# Fitting a nanobody to ThiS

The surface this nanobody covers on ThiS, a thiamine biosynthesis protein from Planctomycetota, consists of a helix and neighboring loops. The helix offers acidic side chains followed by mostly nonpolar ones, while the loops expose backbone groups that can form hydrogen bonds.

Target sequence: MKIRVVVTGRNYHTASPLPEAIDLEPSQGVDDALAVLASHLPEDQSFPASCLLVVSGQHLGTISEHRSCELRDGDELALIAPVAGGC

Starting nanobody: QVKLEESGGGLVQAGGSLRLSCAASGSIYSFRTIGWFRQAPGKEREFVADIEIILKKKYYADSVKGRFTIYRDNYKNTVYLQMNSLKPEDTAVYYCNAEGLSNREQYWGQGTQVTVSS

Predicted structure:
Amino acid sequence: MKIRVVVTGRNYHTASPLPEAIDLEPSQGVDDALAVLASHLPEDQSFPASCLLVVSGQHLGTISEHRSCELRDGDELALIAPVAGGC
Amino acid sequence: QVKLEESGGGLVQAGGSLRLSCAASGSIYSFRTIGWFRQAPGKEREFVADIEIILKKKYYADSVKGRFTIYRDNYKNTVYLQMNSLKPEDTAVYYCNAEGLSNREQYWGQGTQVTVSS
Repeated sequence: MKIRVVVTGRNYHTASPLPEAIDLEPSQGVDDALAVLASHLPEDQSFPASCLLVVSGQHLGTISEHRSCELRDGDELALIAPVAGGC
Repeated sequence: QVKLEESGGGLVQAGGSLRLSCAASGSIYSFRTIGWFRQAPGKEREFVADIEIILKKKYYADSVKGRFTIYRDNYKNTVYLQMNSLKPEDTAVYYCNAEGLSNREQYWGQGTQVTVSS
């Protein structure tokens, strides 16, 4: 399945260059998507733990503490920086 | 099949340093955590340090904070434990441990002996 990716926030250098879409196996979920995105970051960078997760308009919580969500082909995963933290 | 291979153990004098390596057979991004436990003779296996892979957060047992540093090399799919200011009580078999990202299964290496002489 193909998942669209949107990263927003004031900390542009931690968000770039990330893929705008990722491919996942049908049994994979949000944590698998996060792992793929994390693998694209430089070794000394990570997303803020407080970064919000939204899947196709459904708020899941933060990267550090969120509920699970079944992903479907064409879903959008959004990582949204809190005002103080940035993604 | 997931394989974890430790290396870098040996005999060292008190106050000395060692660096342990744990090489994973695949991408470390298939794990939720990867790190180190140790077991001294007659004692239970105890946590030493680990890294959360997605957030890259590091955790240390109180007994090793300030002396041990865990870090990773993404190119080699390897996690390192730098052990400084070693003490005789650090003598143990050190095991690499990882938790699978999706399946939450625990993976263990064979262990490497660290012996700190006074």

All structures and outcomes here are computed from models of the interface, and none is measured. Residues are numbered sequentially along each chain, without an antibody numbering scheme.

Initially, binder Tyr29 and Arg32 in CDR1, Ile54 in CDR2, and Leu101 and Ser102 in CDR3 meet the target helix, while Leu55 and Lys56 in CDR2 reach the target loops. Each step makes a mutation in the incumbent, the best design so far, and is carried forward only if it improves on it.

## CDR3 and CDR1 along the helix

What happens if we change binder asparagine 103 to histidine?

Result: The mutation is strongly disfavored by the calculation. Asn103 has no stable contact with the target, yet with histidine the nanobody cannot be placed reliably. The contacts do not explain why.

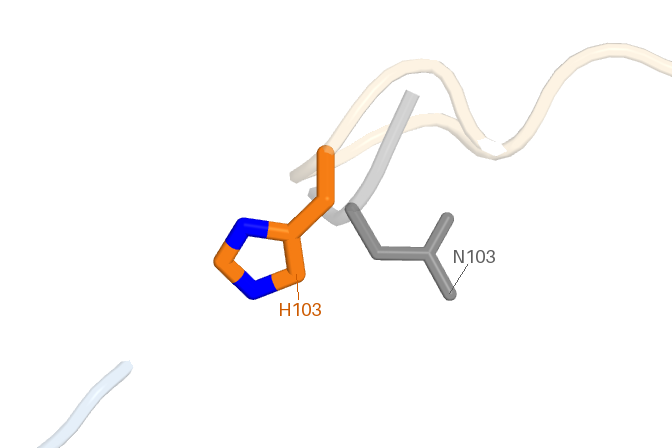
Asparagine 103 to histidine, overlaid on the earlier pose, with the old side chain gray and the new one orange; target residues, otherwise blue, are too distant to appear. Only one of the repeated predictions is pictured each time, with dashes for its possible hydrogen bonds; some don't hold up in repeat predictions, and the text doesn't count them.

Binder Leu101 rests against target Asp31 and Asp32. How does leucine 101 to arginine fare?

Result: It is expected to reduce affinity sharply. A positive side chain could in principle pair with these aspartates, but no dependable binding arrangement emerges. Complementary charge alone is apparently not enough here.

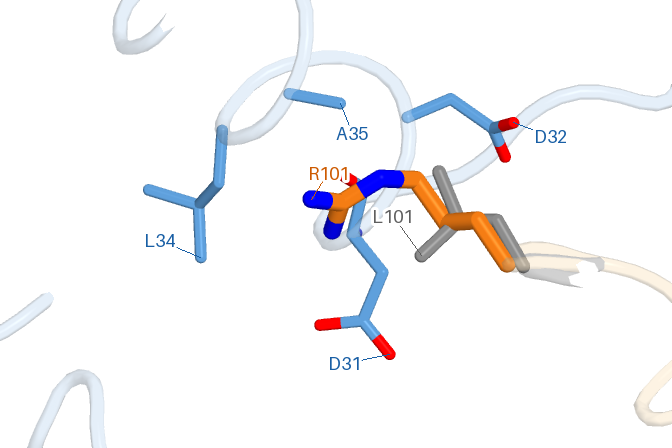
Arginine replacing leucine 101, overlaid on the earlier pose beside target Asp31, Asp32, Leu34 and Ala35.

And what of an aromatic ring, with leucine 101 to tyrosine?

Result: This is predicted to be very damaging. Leucine's fit against the aspartates gives way to an uncertain placement of the whole binder. Tyrosine, like arginine, may be too large for the site.

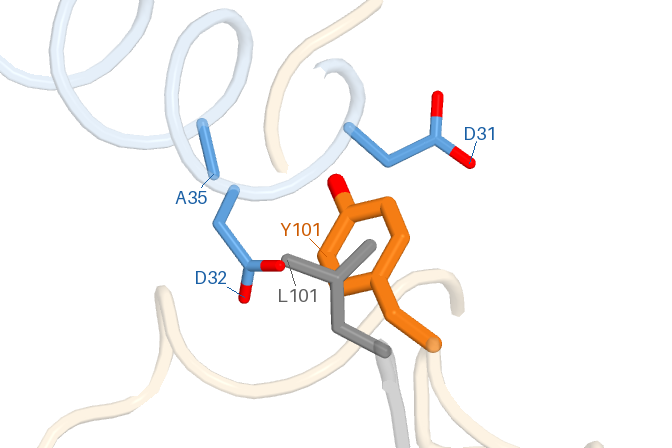
Tyrosine replacing leucine 101, overlaid on the earlier pose beside target Asp31, Asp32 and Ala35.

Over in CDR1, what does tyrosine 29 to isoleucine do?

Result: The modelled interface improves, and this design becomes the incumbent. Tyrosine lies against target Ala35, Ala38 and Ser39, whereas isoleucine meets Ala35 and Val36, a nonpolar patch suited to its branched hydrocarbon. Binder Lys56 also gains contact with target Ala38 and hydrogen bonds to the backbone of Ala38 and Leu41. Removing the ring may let CDR2 settle closer to the helix.

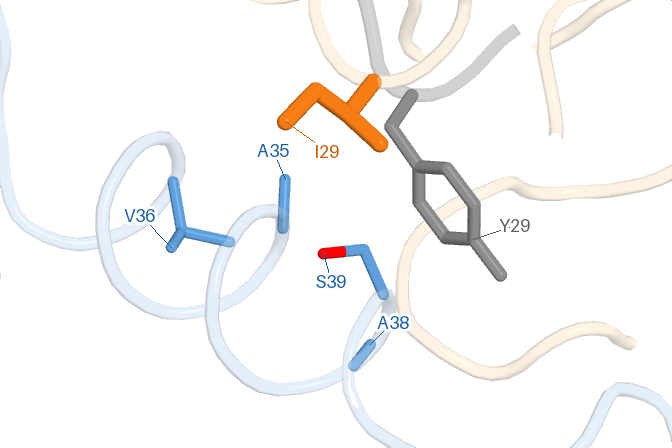
Tyrosine 29 to isoleucine, with target Ala35, Val36, Ala38 and Ser39.

## CDR2 and the acidic end of the helix

Suppose we change binder lysine 58 to tyrosine. What follows?

Result: The calculation heavily disfavors it. Lys58 makes no lasting contact with ThiS, but the variant has no trustworthy docked position. No lost interaction of the lysine accounts for this.

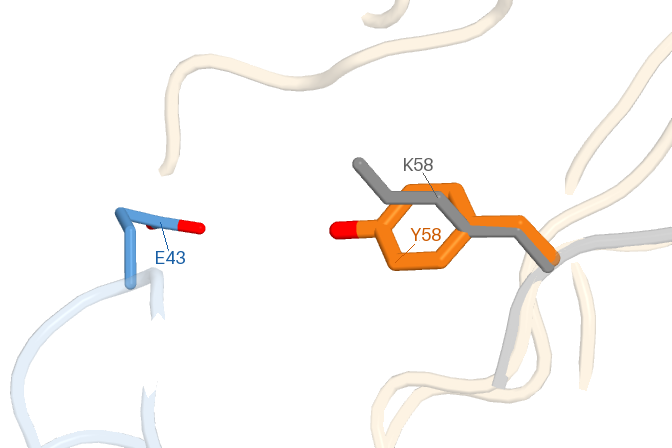
Lysine 58 to tyrosine, with target Glu43.

Binder Ile54 now touches target Asp31, Leu34 and Ala35. What comes of isoleucine 54 to leucine?

Result: A large loss of affinity is predicted. With leucine, the binder's position on the target becomes doubtful. Since these side chains are isomers, the difference probably lies in where they branch.

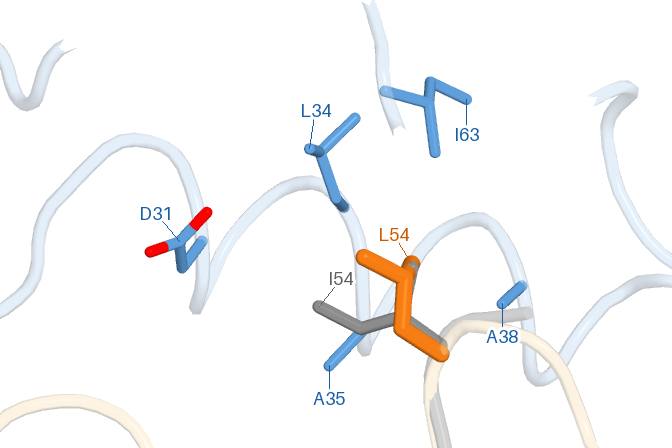
Isoleucine 54 to leucine, among target Asp31, Leu34, Ala35, Ala38 and Ile63.

Back in CDR3, how does the smaller, polar option of leucine 101 to threonine compare?

Result: The modelled interface deteriorates. Threonine still touches target Asp31 and Asp32, and binder Ser30, Ile53 and Lys56 gain contacts with target Asp32, Ala35 and Gln45, respectively. However, binder Ile29 leaves Ala35 and Val36, and binder Leu55 loses its backbone hydrogen bond to target Ser46. The shorter side chain seems to shift the binder, trading useful contacts for poorer ones.

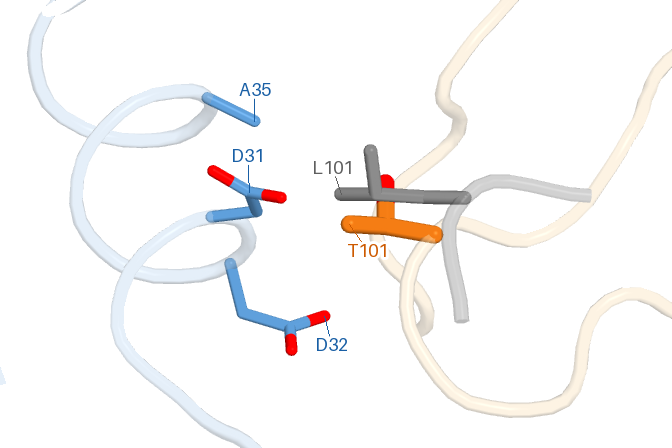
Leucine 101 to threonine, with target Asp31, Asp32 and Ala35.

What does a flexible chain do in CDR2, with isoleucine 54 to methionine?

Result: It is predicted to be highly damaging. Isoleucine sits against the target helix, whereas the methionine variant finds no convincing placement. A longer, unbranched chain may lack the compact shape this spot needs.

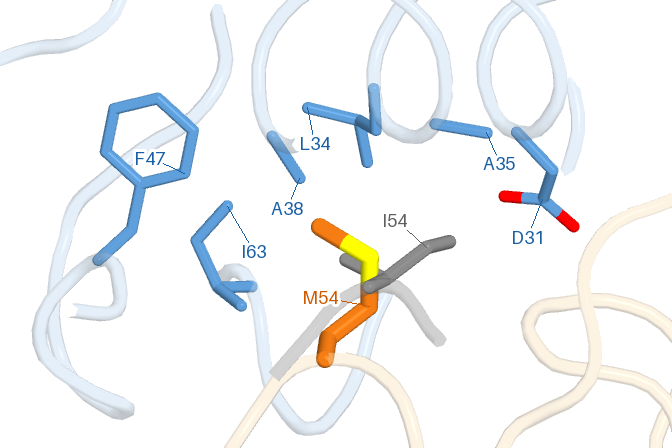
Isoleucine 54 to methionine, among target Asp31, Leu34, Ala35, Ala38, Phe47 and Ile63.

How does the binder respond to lysine 57 to tyrosine?

Result: Affinity is expected to fall steeply. Lys57 has no consistent partner on the target, and tyrosine leaves the binding geometry unresolved. As at position 58, the contacts offer no explanation.

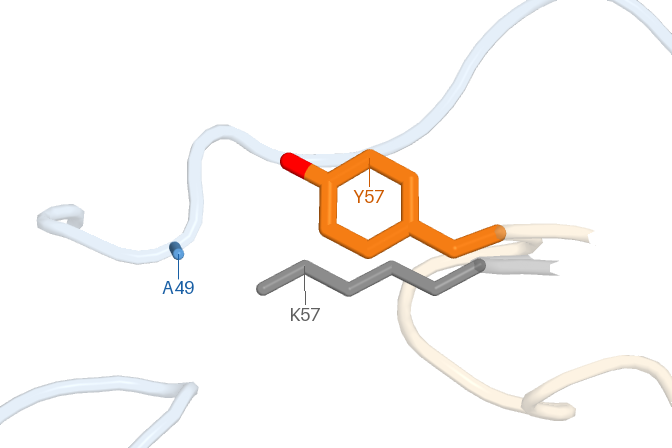
Lysine 57 to tyrosine, with target Ala49.

In the same loop, what about isoleucine 53 to threonine?

Result: This step is favored by the calculation, so Thr53 joins Ile29 in the incumbent. Isoleucine only grazes target Ala38, and threonine only brushes Ala35 and Ala38. Elsewhere, binder Ile29 gains target Ser39, while binder Lys56 exchanges contact with target Ser46 for Glu43. The benefit may be indirect, with a smaller residue letting its neighbors seat better.

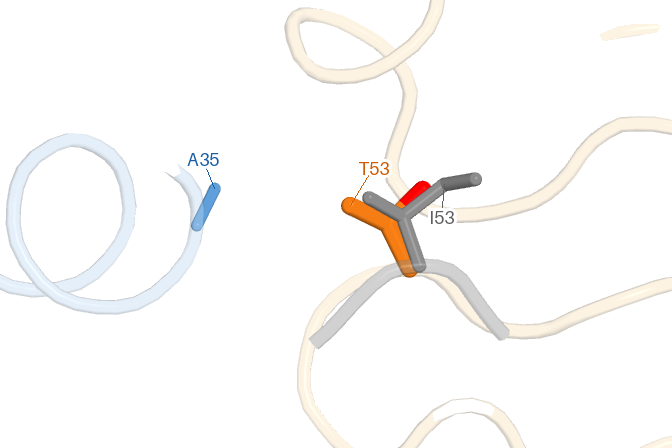
Isoleucine 53 to threonine, with target Ala35.

## The target loops and the charged contacts

What if we shorten binder leucine 55 to alanine?

Result: The mutation is expected to reduce affinity greatly. Leucine nestles against target Ala49, Ile63 and Ser64 and makes a backbone hydrogen bond to Ser46; with alanine, the complex cannot be modelled with confidence. A methyl group probably cannot fill the space between these target loops.

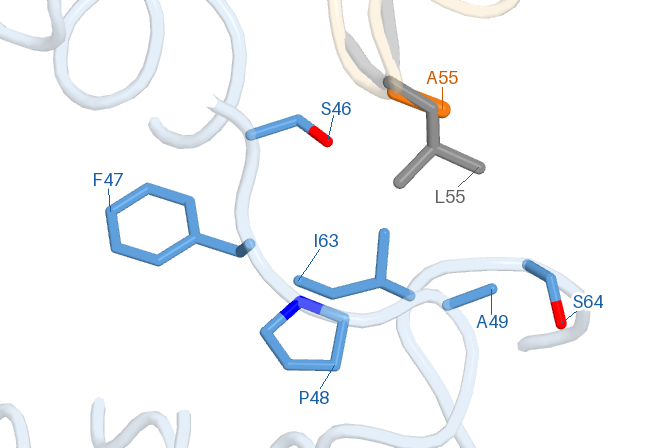
Leucine 55 to alanine, with target Ser46, Phe47, Pro48, Ala49, Ile63 and Ser64.

In CDR1, what is the effect of arginine 32 to isoleucine?

Result: It is disfavored by the calculation. Arginine forms a salt bridge with target Asp31, while isoleucine has no persistent contact. Losing that charge pair is the likely cost.

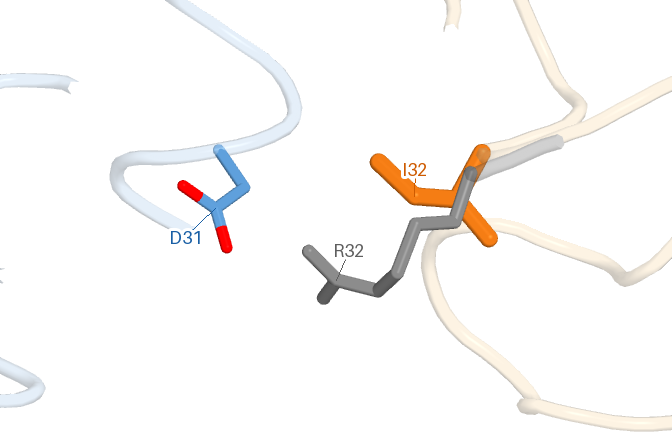
Arginine 32 to isoleucine, with target Asp31.

How does binder lysine 56 to phenylalanine turn out?

Result: Severe damage is predicted. Lysine hydrogen bonds to the backbone of target Ala38, Leu41, Pro42 and Gln45 and lies against Ala38 and Glu43. The phenylalanine variant has no reliable orientation, plausibly because its ring cannot donate hydrogen bonds to backbone carbonyls.

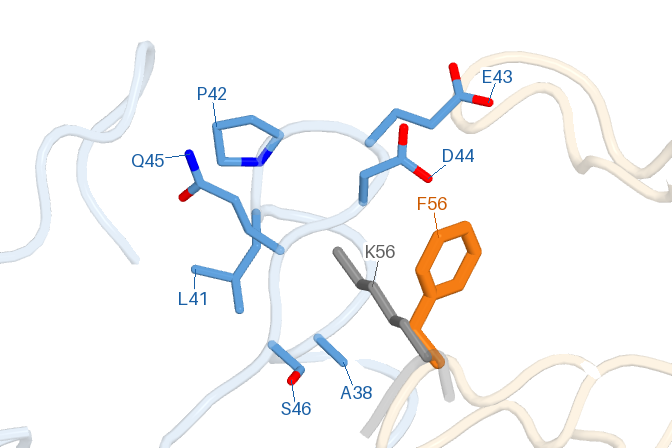
Lysine 56 to phenylalanine, with target Ala38, Leu41, Pro42, Glu43, Asp44, Gln45 and Ser46.

## The helix face and the adjoining loop

With Thr53 now next door, how does isoleucine 54 to leucine fare?

Result: Affinity is expected to drop. Leucine keeps the contacts with target Asp31, Leu34 and Ala35, and binder Thr53 gains firmer contact with Ala35. These contacts do not explain the loss, though leucine may fit the same partners less snugly.

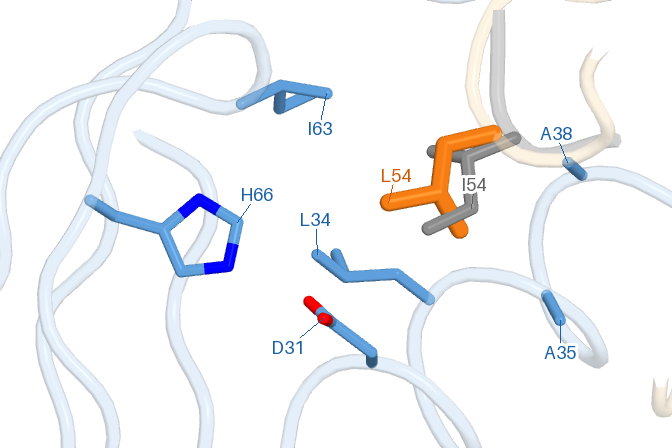
Isoleucine 54 to leucine, with target Asp31, Leu34, Ala35, Ala38, Ile63 and His66.

What does CDR3 make of leucine 101 to methionine?

Result: The mutation is predicted to be advantageous, and Met101 enters the incumbent. Like leucine, methionine lies against target Asp31 and Asp32, and binder Thr53 now settles onto target Ala35. A pliable nonpolar chain of about leucine's size may follow this surface better than bulky arginine and tyrosine or short threonine.

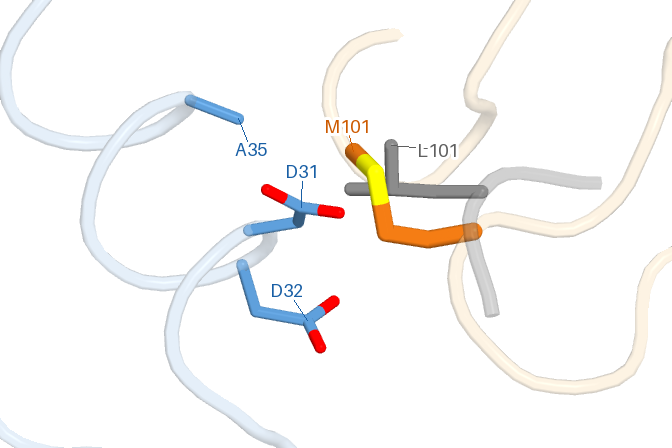
Leucine 101 to methionine, with target Asp31, Asp32 and Ala35.

What happens with a hydroxyl in place of an amine, in binder lysine 56 to threonine?

Result: The modelled interface deteriorates badly. Lysine's hydrogen bonds to the target backbone vanish, and threonine merely skims Glu43 and Gln45. Binder Thr53 loses its hold on target Ala35, and Arg72, in the binder framework, loses the contact and salt bridge it makes with target Glu43 in the incumbent. Threonine appears too short to reach the carbonyls.

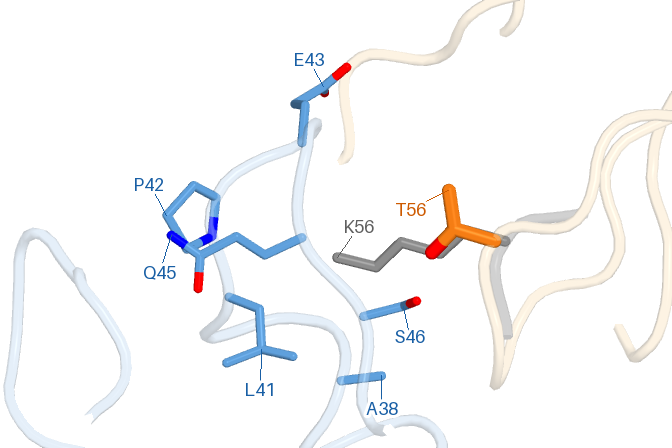
Lysine 56 to threonine, with target Ala38, Leu41, Pro42, Glu43, Gln45 and Ser46.

And binder isoleucine 54 to proline?

Result: The calculation strongly disfavors it. Proline retains target Leu34 but gives up Asp31 and Ala35. Binder Lys56 and Arg72 also lose contact with target Glu43, including the Arg72 salt bridge. Proline's constrained backbone may reshape CDR2 while its ring covers less of the helix.

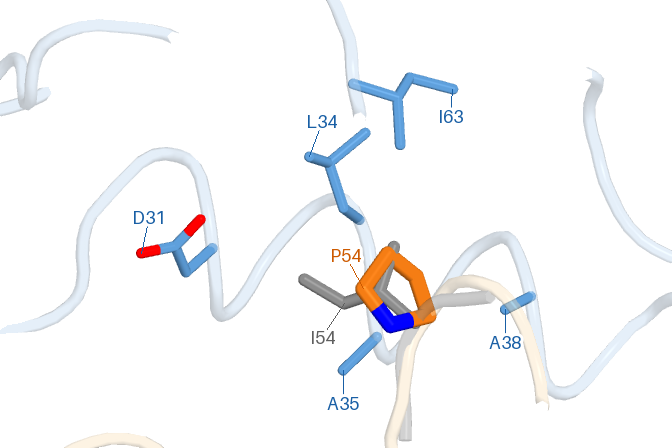
Isoleucine 54 to proline, with target Asp31, Leu34, Ala35, Ala38 and Ile63.

Now that Met101 is present, what does isoleucine 54 to leucine do?

Result: It is predicted to be damaging. Leucine again touches target Asp31, Leu34 and Ala35, but binder Met101 loses target Asp32. Isoleucine is preferred in every background tried, which suggests that its branching close to the backbone suits this site.

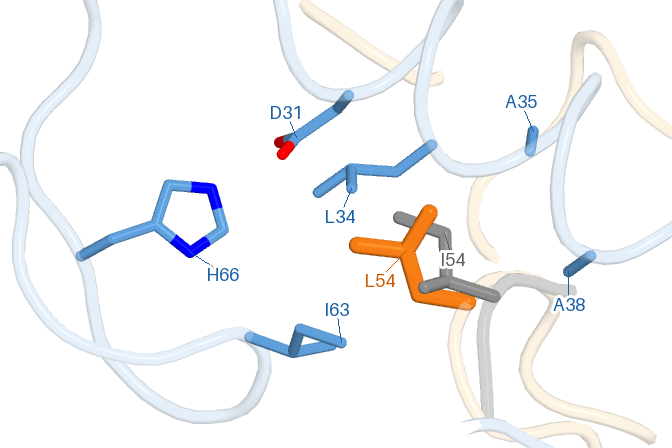
Isoleucine 54 to leucine, beside target Asp31, Leu34, Ala35, Ala38, Ile63 and His66.

How does an amide serve, with binder lysine 56 to asparagine?

Result: It is expected to reduce affinity substantially. Asparagine hydrogen bonds to the backbone of target Glu43, but lysine's network with Ala38, Leu41, Pro42 and Gln45 is gone. Binder Thr53, Leu55 and Arg72 also lose packing against target Ala35, Ser64 and Glu43, respectively. Hydrogen bonding alone seems insufficient without lysine's reach and charge.

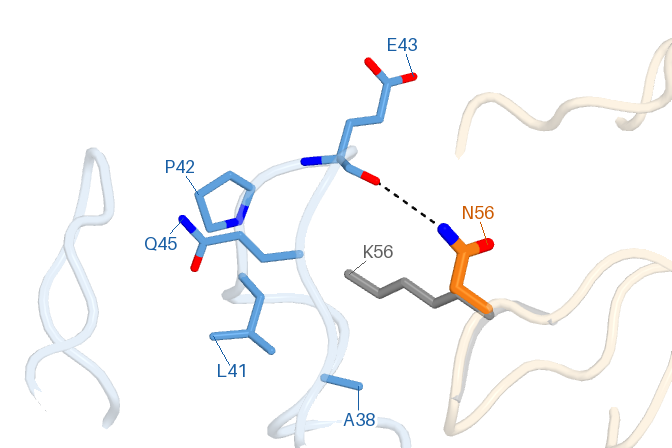
Lysine 56 to asparagine, with target Ala38, Leu41, Pro42, Glu43 and Gln45.

## The interface as a whole

The best design carries tyrosine 29 to isoleucine, isoleucine 53 to threonine and leucine 101 to methionine. The calculation favors it over the start by a wide margin, and its interface is predicted with confidence.

Final nanobody: QVKLEESGGGLVQAGGSLRLSCAASGSIISFRTIGWFRQAPGKEREFVADIETILKKKYYADSVKGRFTIYRDNYKNTVYLQMNSLKPEDTAVYYCNAEGMSNREQYWGQGTQVTVSS

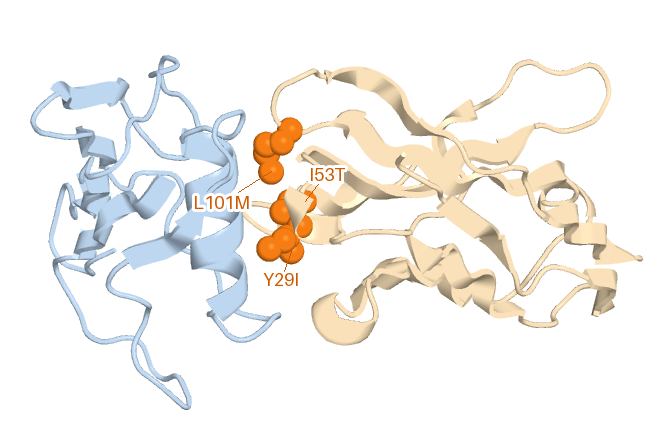
The final complex, with the target pale blue, the binder pale orange and the side chains that differ from the start as orange spheres.

So what does ThiS want from a binder? The predictions favor an interface built around CDR2: isoleucine at 54 against the target helix, leucine at 55 against target Ala49, Ile63 and Ser64, and lysine at 56 reaching the backbone where the helix gives way to a loop.

Around that core, they favor a compact aliphatic residue at binder position 29, the smaller threonine at 53, and flexible, nonpolar methionine at 101. Binder Arg32 supplies a useful salt bridge to target Asp31. Binder Arg72 pairs with target Glu43, although no mutation tests its contribution alone.

The predictions argue against reshaping position 54, trimming 55, putting a short or aromatic side chain at 56, removing the charge at 32, or placing bulky or short polar residues at 101. They also disfavor tyrosine at 57 or 58 and histidine at 103, so a position without steady target contacts is not necessarily free to change.